The target is NADH dehydrogenase [ubiquinone] 1 beta subcomplex subunit 7.

Target sequence: MAEKTERVMRVTAQEMADAKIPLNGRDYCAHLLIPLLKCRKETYYFPWKCHHEKHAWDKCQYDDLMYRTREKERRKLQEKGHL

Starting nanobody, numbered sequentially along the chain: DVQLVESGGGLVQAGGSLRLSCAASGFTFRKAYMYWGRQAPGKGREWVSGINLDGSVKAYASSVKGRFTISRDNAKNTLYLQMNNLKPEDTALYYCVKLFADDDDDEEYFRLTYYWGQGTQVTVSS

Predicted structure:
Amino acid sequence: MAEKTERVMRVTAQEMADAKIPLNGRDYCAHLLIPLLKCRKETYYFPWKCHHEKHAWDKCQYDDLMYRTREKERRKLQEKGHL
Amino acid sequence: DVQLVESGGGLVQAGGSLRLSCAASGFTFRKAYMYWGRQAPGKGREWVSGINLDGSVKAYASSVKGRFTISRDNAKNTLYLQMNNLKPEDTALYYCVKLFADDDDDEEYFRLTYYWGQGTQVTVSS
């Protein structure tokens, strides 16, 4: 049956605070948000800039959603004795 | 409530000029990055121009560079687009667009929300 897979925070709390990431951005994708915010500030938030950084962060957000969905289903099966 | 009211569109002959205005209210105008977008018939929206907070940095799509000039008057809460040497390809609904930038208290800033006005029609006849 499915094995629990651990996610890794790739930036410290201090690094997130130094980058002034809002609390709702301090998740397992914060390591990709930092370069995105830097790129946006440097390019004056022009919406045609920073596509690579945005794509990386978006993909991480999607992967994190899929991880959380699988873990919710795994816990439901464990609570019912299937695991 | 955020309001962006565009004006100054109309029918103009090719080679002519128009000046678009956008009256802004419901937010701190000087703290917003401002943009012009447009949508031609049968096409998707495209970005035309952008301007930073104090107007010192301006950017343009390659198709309008040298012909269009973006500007802002932070005292009047107004964004402008001067359009010169207009071409039939410039025919579109023109939108004023805003974004808060680097605001100390905007927790949703990293998930950018662009606010679009209702638009003003520009029609360039050949």

All structures and binding effects here are computed rather than measured, and may be mistaken.

## Variant 1

F110->L + Y114->F leaves predicted binding essentially unchanged, so the start remains the working design. In CDR3, the smaller L110 keeps target N24, L33 and W57 and the backbone hydrogen bond to R40, but gives up P22, G25 and L37. F114 rests on target P47 as tyrosine did.

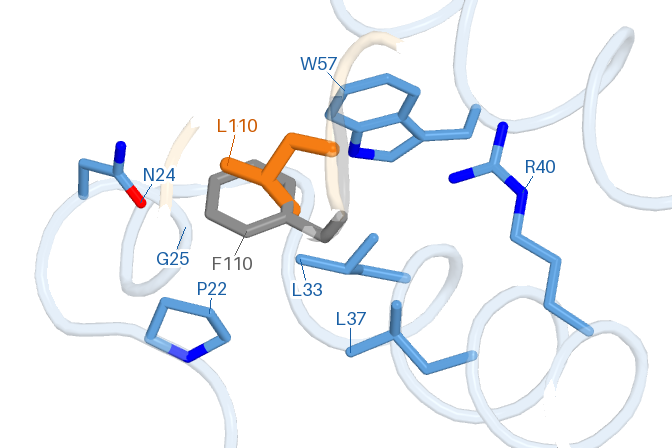
F110->L by target P22, L33 and W57, with the old side chain gray, the new one orange and the target blue. Throughout, dashed lines are the polar contacts of just the one model drawn; a bond that most other predictions lack is treated as absent in the text.

## Variant 2

A101->R + F110->L ranks better and becomes the working design. Alanine had no steady partner, whereas the long R101 reaches target Y45. L110 holds all of phenylalanine's contacts except target L37, which binder E108 now covers while pairing backbones with target K20. Binder E107 also meets target P22. Comparison with variant 1 points toward arginine, although the two also differ at position 114.

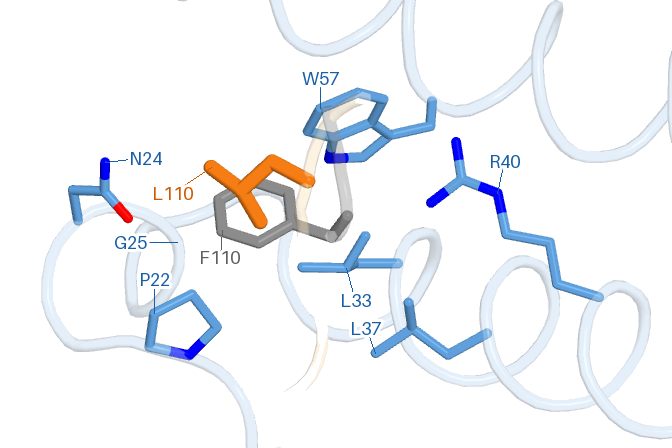
F110->L among target P22, N24, L33 and W57.

## Variant 3

With Y33->R + N52->R + E107->D, predicted affinity is lower. R33 in CDR1 keeps target Y45 but loses Y44, which R52 in CDR2 still touches. The shorter D107 leaves target P22, and binder E108 loses K20, L37 and Y45. Either lost aromatic packing or a disturbed CDR3 could be responsible.

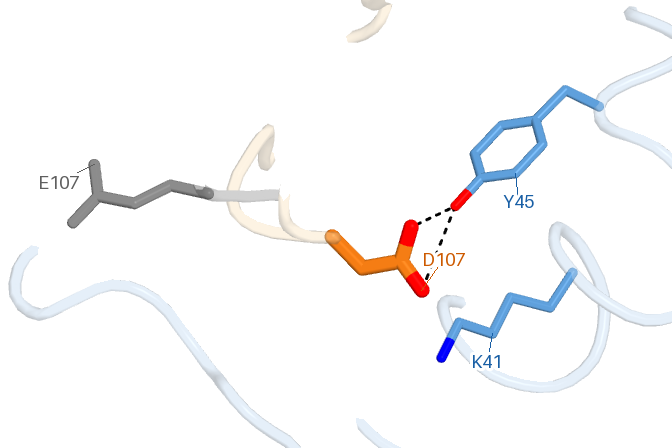
E107->D with target K41 and Y45, the old binder laid onto the new pose.

## Variant 4

D106->W + E107->M is predicted to weaken binding. D106 only grazed target K20. Tryptophan reaches target P22, but M107 abandons it, and the contacts of binder R101 with Y45 and E108 with K20 and L37 disappear. The added hydrophobic bulk seems a poor trade for the earlier loop arrangement.

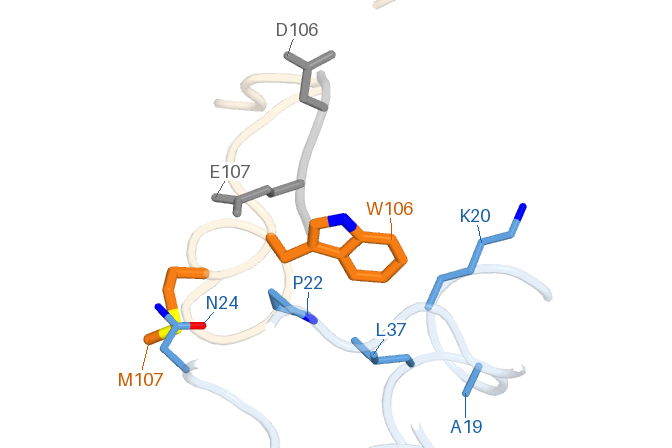
D106->W + E107->M near target K20 and P22, the old binder laid onto the new pose.

## Variant 5

L110->M + Y114->D ranks far worse, and no reliable complex emerges. Y114 covered target P47 and hydrogen-bonded to the Y45 backbone. Aspartate probably cannot span that distance and brings charge to a nonpolar contact, though the more flexible methionine may contribute.

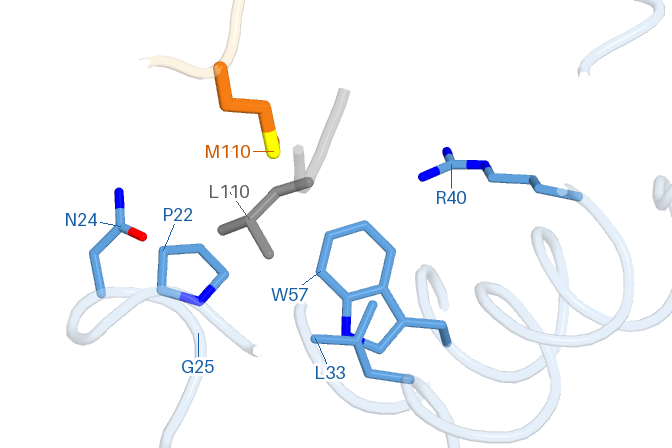
L110->M by target P22, L33 and W57, laid onto the earlier pose.

## Variant 6

Predicted binding is sharply reduced by Y33->F + Y35->D, leaving the pose uncertain. Binder Y35 lay against target Y45, F46 and P47 and hydrogen-bonded to the Y44 and Y45 backbone. A carboxylate among these rings is likely costlier than the hydroxyl lost at position 33.

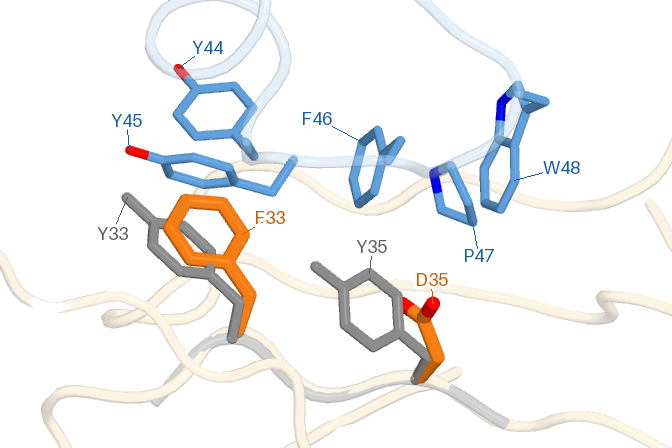
Y33->F + Y35->D beside target Y44 to W48, laid onto the earlier pose.

## Variant 7

E108->L + L110->F lowers predicted affinity. Restoring phenylalanine gives the same contacts as leucine, so suspicion falls on L108, which touches target P22 in place of K20, L37 and Y45. Its side chain cannot reproduce glutamate's hydrogen bond to Y45. Binder R101 and R111 also lose packing.

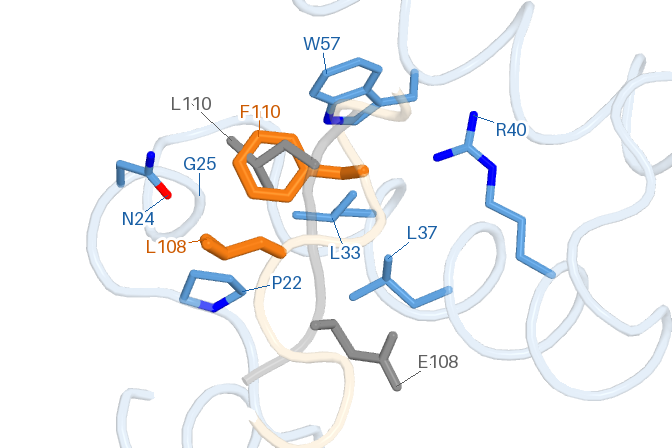
E108->L + L110->F near target P22, L37 and W57.

## Variant 8

Y33->R + G50->V + E107->F ranks much worse and cannot be placed with confidence. Besides altering the contacts with target Y44, Y45 and P22, it puts a branched side chain in CDR2 where glycine skimmed target F46 and W48. Crowding there is one possible cause.

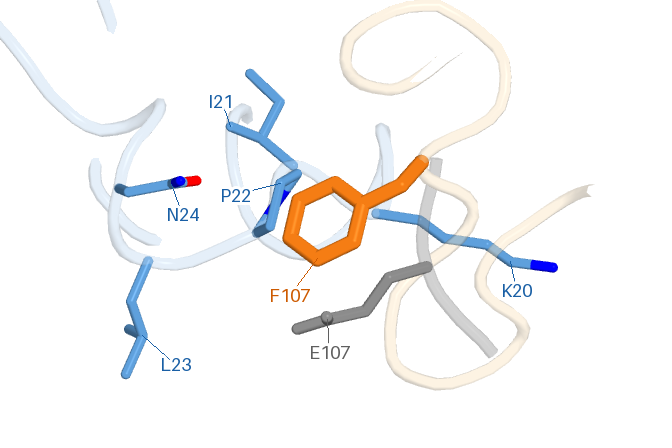
E107->F beside target K20 to N24, laid onto the earlier pose.

## Variant 9

For R101->L + Y114->T, predicted binding is reduced. Neither shorter side chain finds a steady partner, so the original residues' contacts with target Y45 and P47 vanish. Binder Y109 gains target P22 and L37, apparently too little to compensate.

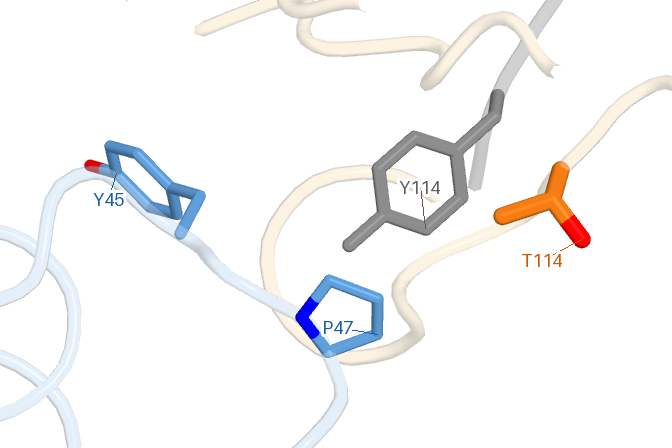
Y114->T with target Y45 and P47.

## Variant 10

Y35->E + L110->I + Y114->F is predicted to weaken binding greatly, with no dependable pose. F114 was tolerated in variant 1, and isoleucine stays hydrophobic, though it branches differently. The likelier problem is another acid at position 35, facing target F46 and P47.

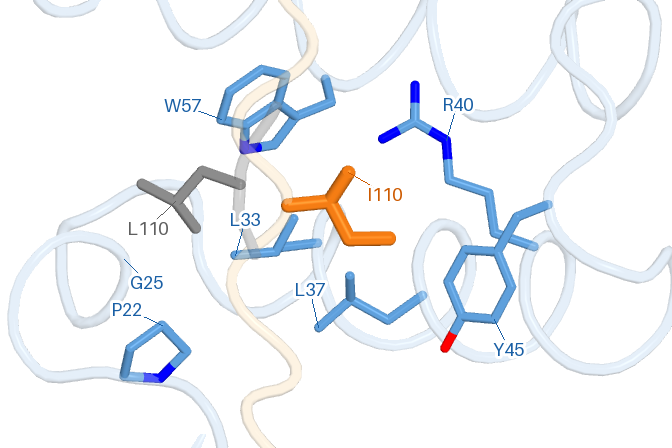
L110->I among target P22, L33, R40 and W57.

## Variant 11

Predicted affinity is far lower with Y33->L + G50->S + A59->M, and the binding geometry is unresolved. Leucine removes the ring that met target Y44 and Y45. The other mutations enlarge small CDR2 residues beside target F46, possibly filling space the target needs.

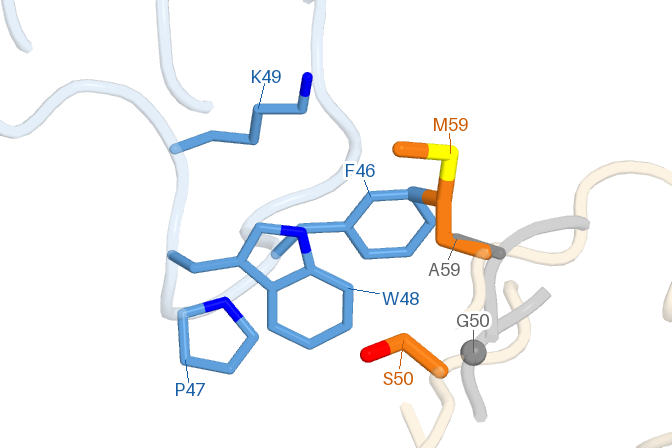
G50->S + A59->M near target F46, P47 and W48.

## Variant 12

R101->S + Y109->L ranks worse. L109 keeps the backbone hydrogen bond to target R40 and adds packing on Y45, but S101 no longer reaches Y45. As in variant 9, binder E107 loses target P22 and E108 loses its bond to K20, suggesting that arginine helps position the loop.

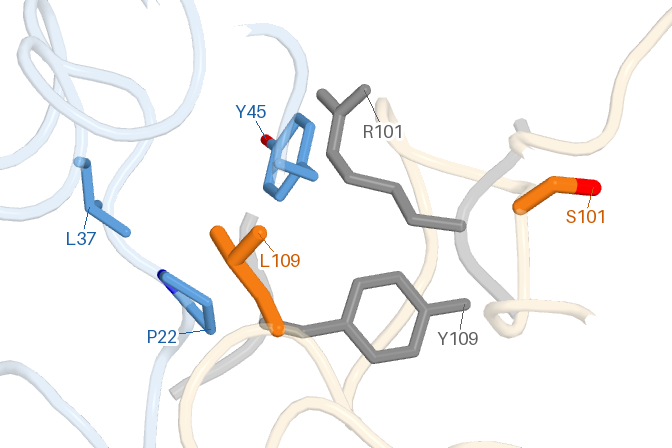
R101->S + Y109->L with target P22, L37 and Y45.

## Variant 13

G50->D + D106->E greatly reduces predicted binding and yields no trustworthy pose. Lengthening the acid at position 106, on the fringe of target K20, is a mild change. Position 50 is more suspect, since aspartate brings both volume and charge toward target F46 and W48.

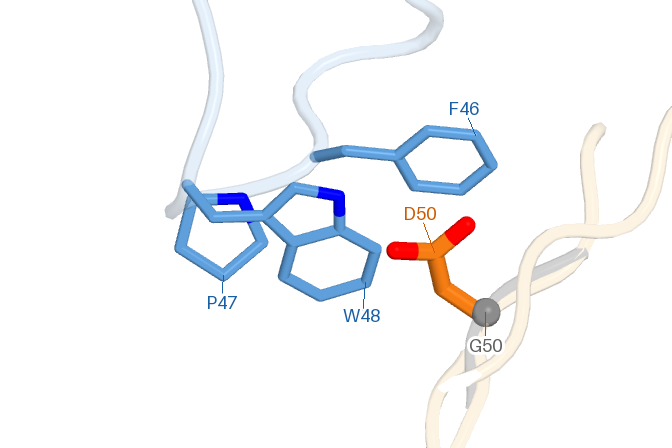
G50->D beside target F46, P47 and W48, laid onto the earlier pose.

## Variant 14

Y109->W + L112->Y ranks far worse. W109 spreads over target P22, L33, L37 and W57, and Y112 keeps R40 and Y45 while adding a hydrogen bond to the Y45 backbone. However, binder L110 loses its bond to target R40, and E108 loses L37 and Y45. The larger rings seem to displace more useful interactions than they supply.

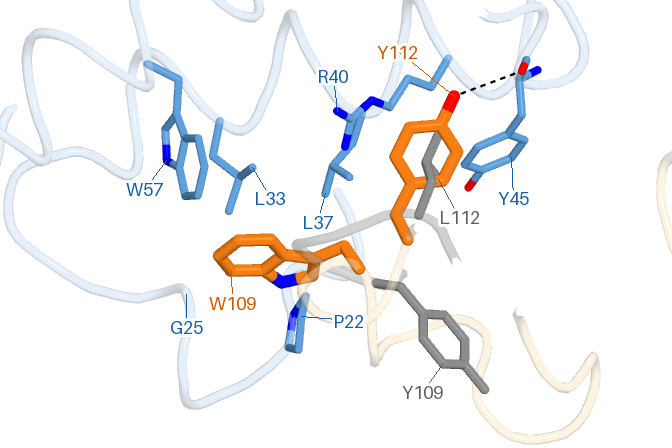
Y109->W + L112->Y among target L33, R40, Y45 and W57.

## Variant 15

Predicted affinity falls with E108->Y + L112->Q. Y108 leans on target K20 but forfeits glutamate's hydrogen bonds and the L37 contact. The polar Q112 keeps target R40 and loses Y45. Both mutations withdraw from Y45, a plausible source of the penalty.

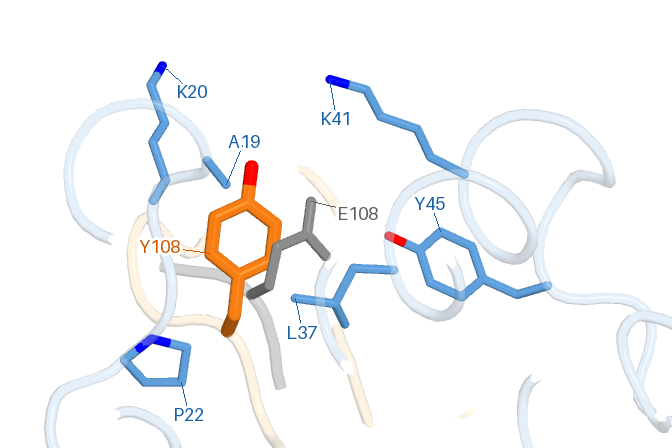
E108->Y near target K20, L37 and Y45.

## Variant 16

L99->F + Y114->G is predicted to weaken binding severely, and the model settles on no convincing pose. Both CDR3 positions contacted target Y45. Phenylalanine could still offer a nonpolar surface, whereas glycine removes the ring over target P47 and is the more probable cause.

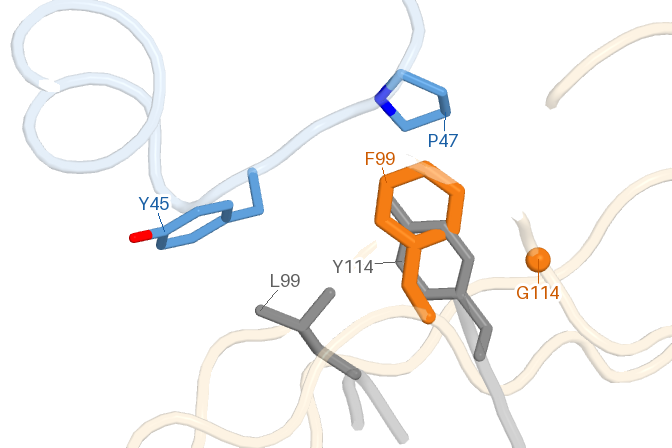
L99->F + Y114->G with target Y45 and P47.

## Variant 17

N52->S + L112->A ranks worse. S52 still touches target Y44, but A112 loses Y45 and only brushes R40, and binder Y109 loses its backbone bond to R40. Alanine is probably too small to bridge these target residues.

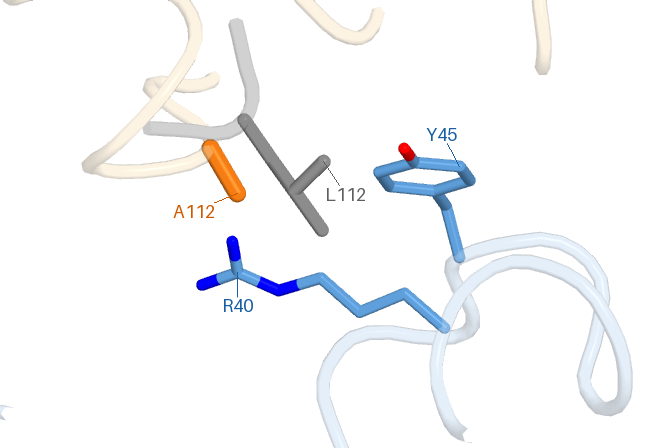
L112->A with target R40 and Y45.

## Variant 18

With Y35->L + R111->Y, predicted binding is improved, giving a new working design. L35 gives up tyrosine's hydrogen bonds and packs against target P47 and W48, so nonpolar character may be what the acids lacked here. Y111 in CDR3 keeps target W57, shedding both a salt bridge to D58 and a likely repulsion from K54. Either mutation could account for the gain.

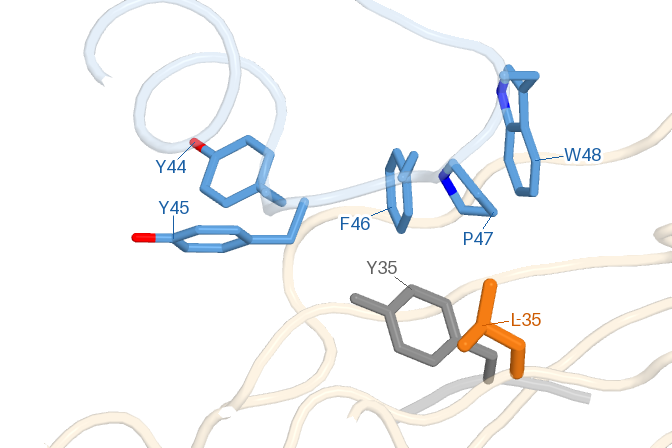
Y35->L beside target Y44 to W48.

## Variant 19

L99->Y + F100->L + D106->E raises predicted affinity and is carried forward. Y99 meets target Y45 as leucine did, position 100 still has no steady partner, and position 106 still grazes K20. Binder Y114 regains a hydrogen bond to the Y45 backbone that variant 18 had lost, and L112 packs on Y45. Binder R101 stops packing there and approaches the like-charged target K20. These mixed shifts do not clearly explain the gain.

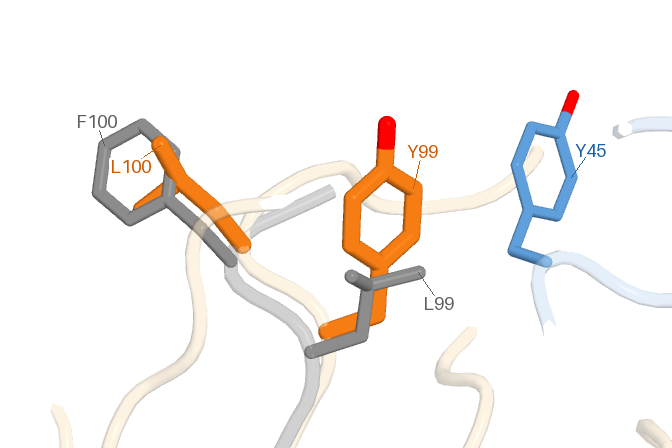
L99->Y + F100->L with target Y45.

## The final design

Variant 19 is the best overall, ranking far above the start with a confidently modelled interface. It carries Y35->L + L99->Y + F100->L + A101->R + D106->E + F110->L + R111->Y.

Final sequence: DVQLVESGGGLVQAGGSLRLSCAASGFTFRKAYMLWGRQAPGKGREWVSGINLDGSVKAYASSVKGRFTISRDNAKNTLYLQMNNLKPEDTALYYCVKYLRDDDDEEEYLYLTYYWGQGTQVTVSS

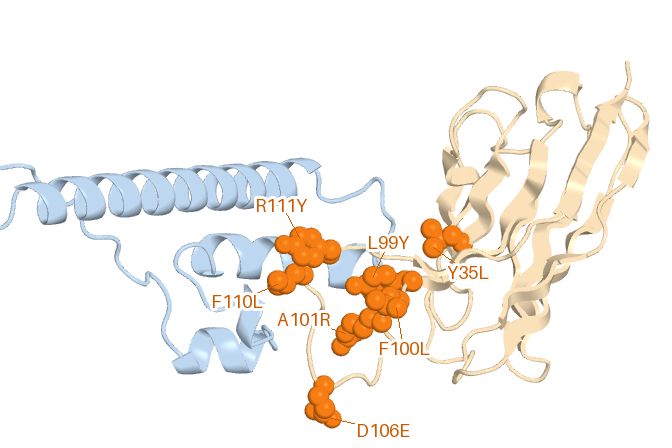
The final complex, with the target pale blue, the binder pale orange and side chains that differ from the start as orange spheres.

## What this target wants

The predictions favor close coverage of the target's ring-rich loop from Y44 to W48. Around target Y45, that means binder tyrosines at 33, 99 and 114, a long arginine at 101 and leucine at 112. Target P47 and W48 suit a nonpolar residue at binder position 35, alongside framework W47, with glycine at 50 and alanine at 59 apparently leaving room.

On the neighboring surface, the predictions favor leucine at binder position 110, though phenylalanine fits too, packing against target P22, L33 and W57 while its backbone bonds to R40. Binder Y111 adds a ring against W57, and E108 links target K20, L37 and Y45.

Changes associated with lower predicted affinity include acids at 35, any tested side chain at 50, loss of the ring at 114, shorter residues at 101, replacement of E108 or L112, and extra bulk that rearranges CDR3. Every variant combines mutations, so these preferences remain inferences.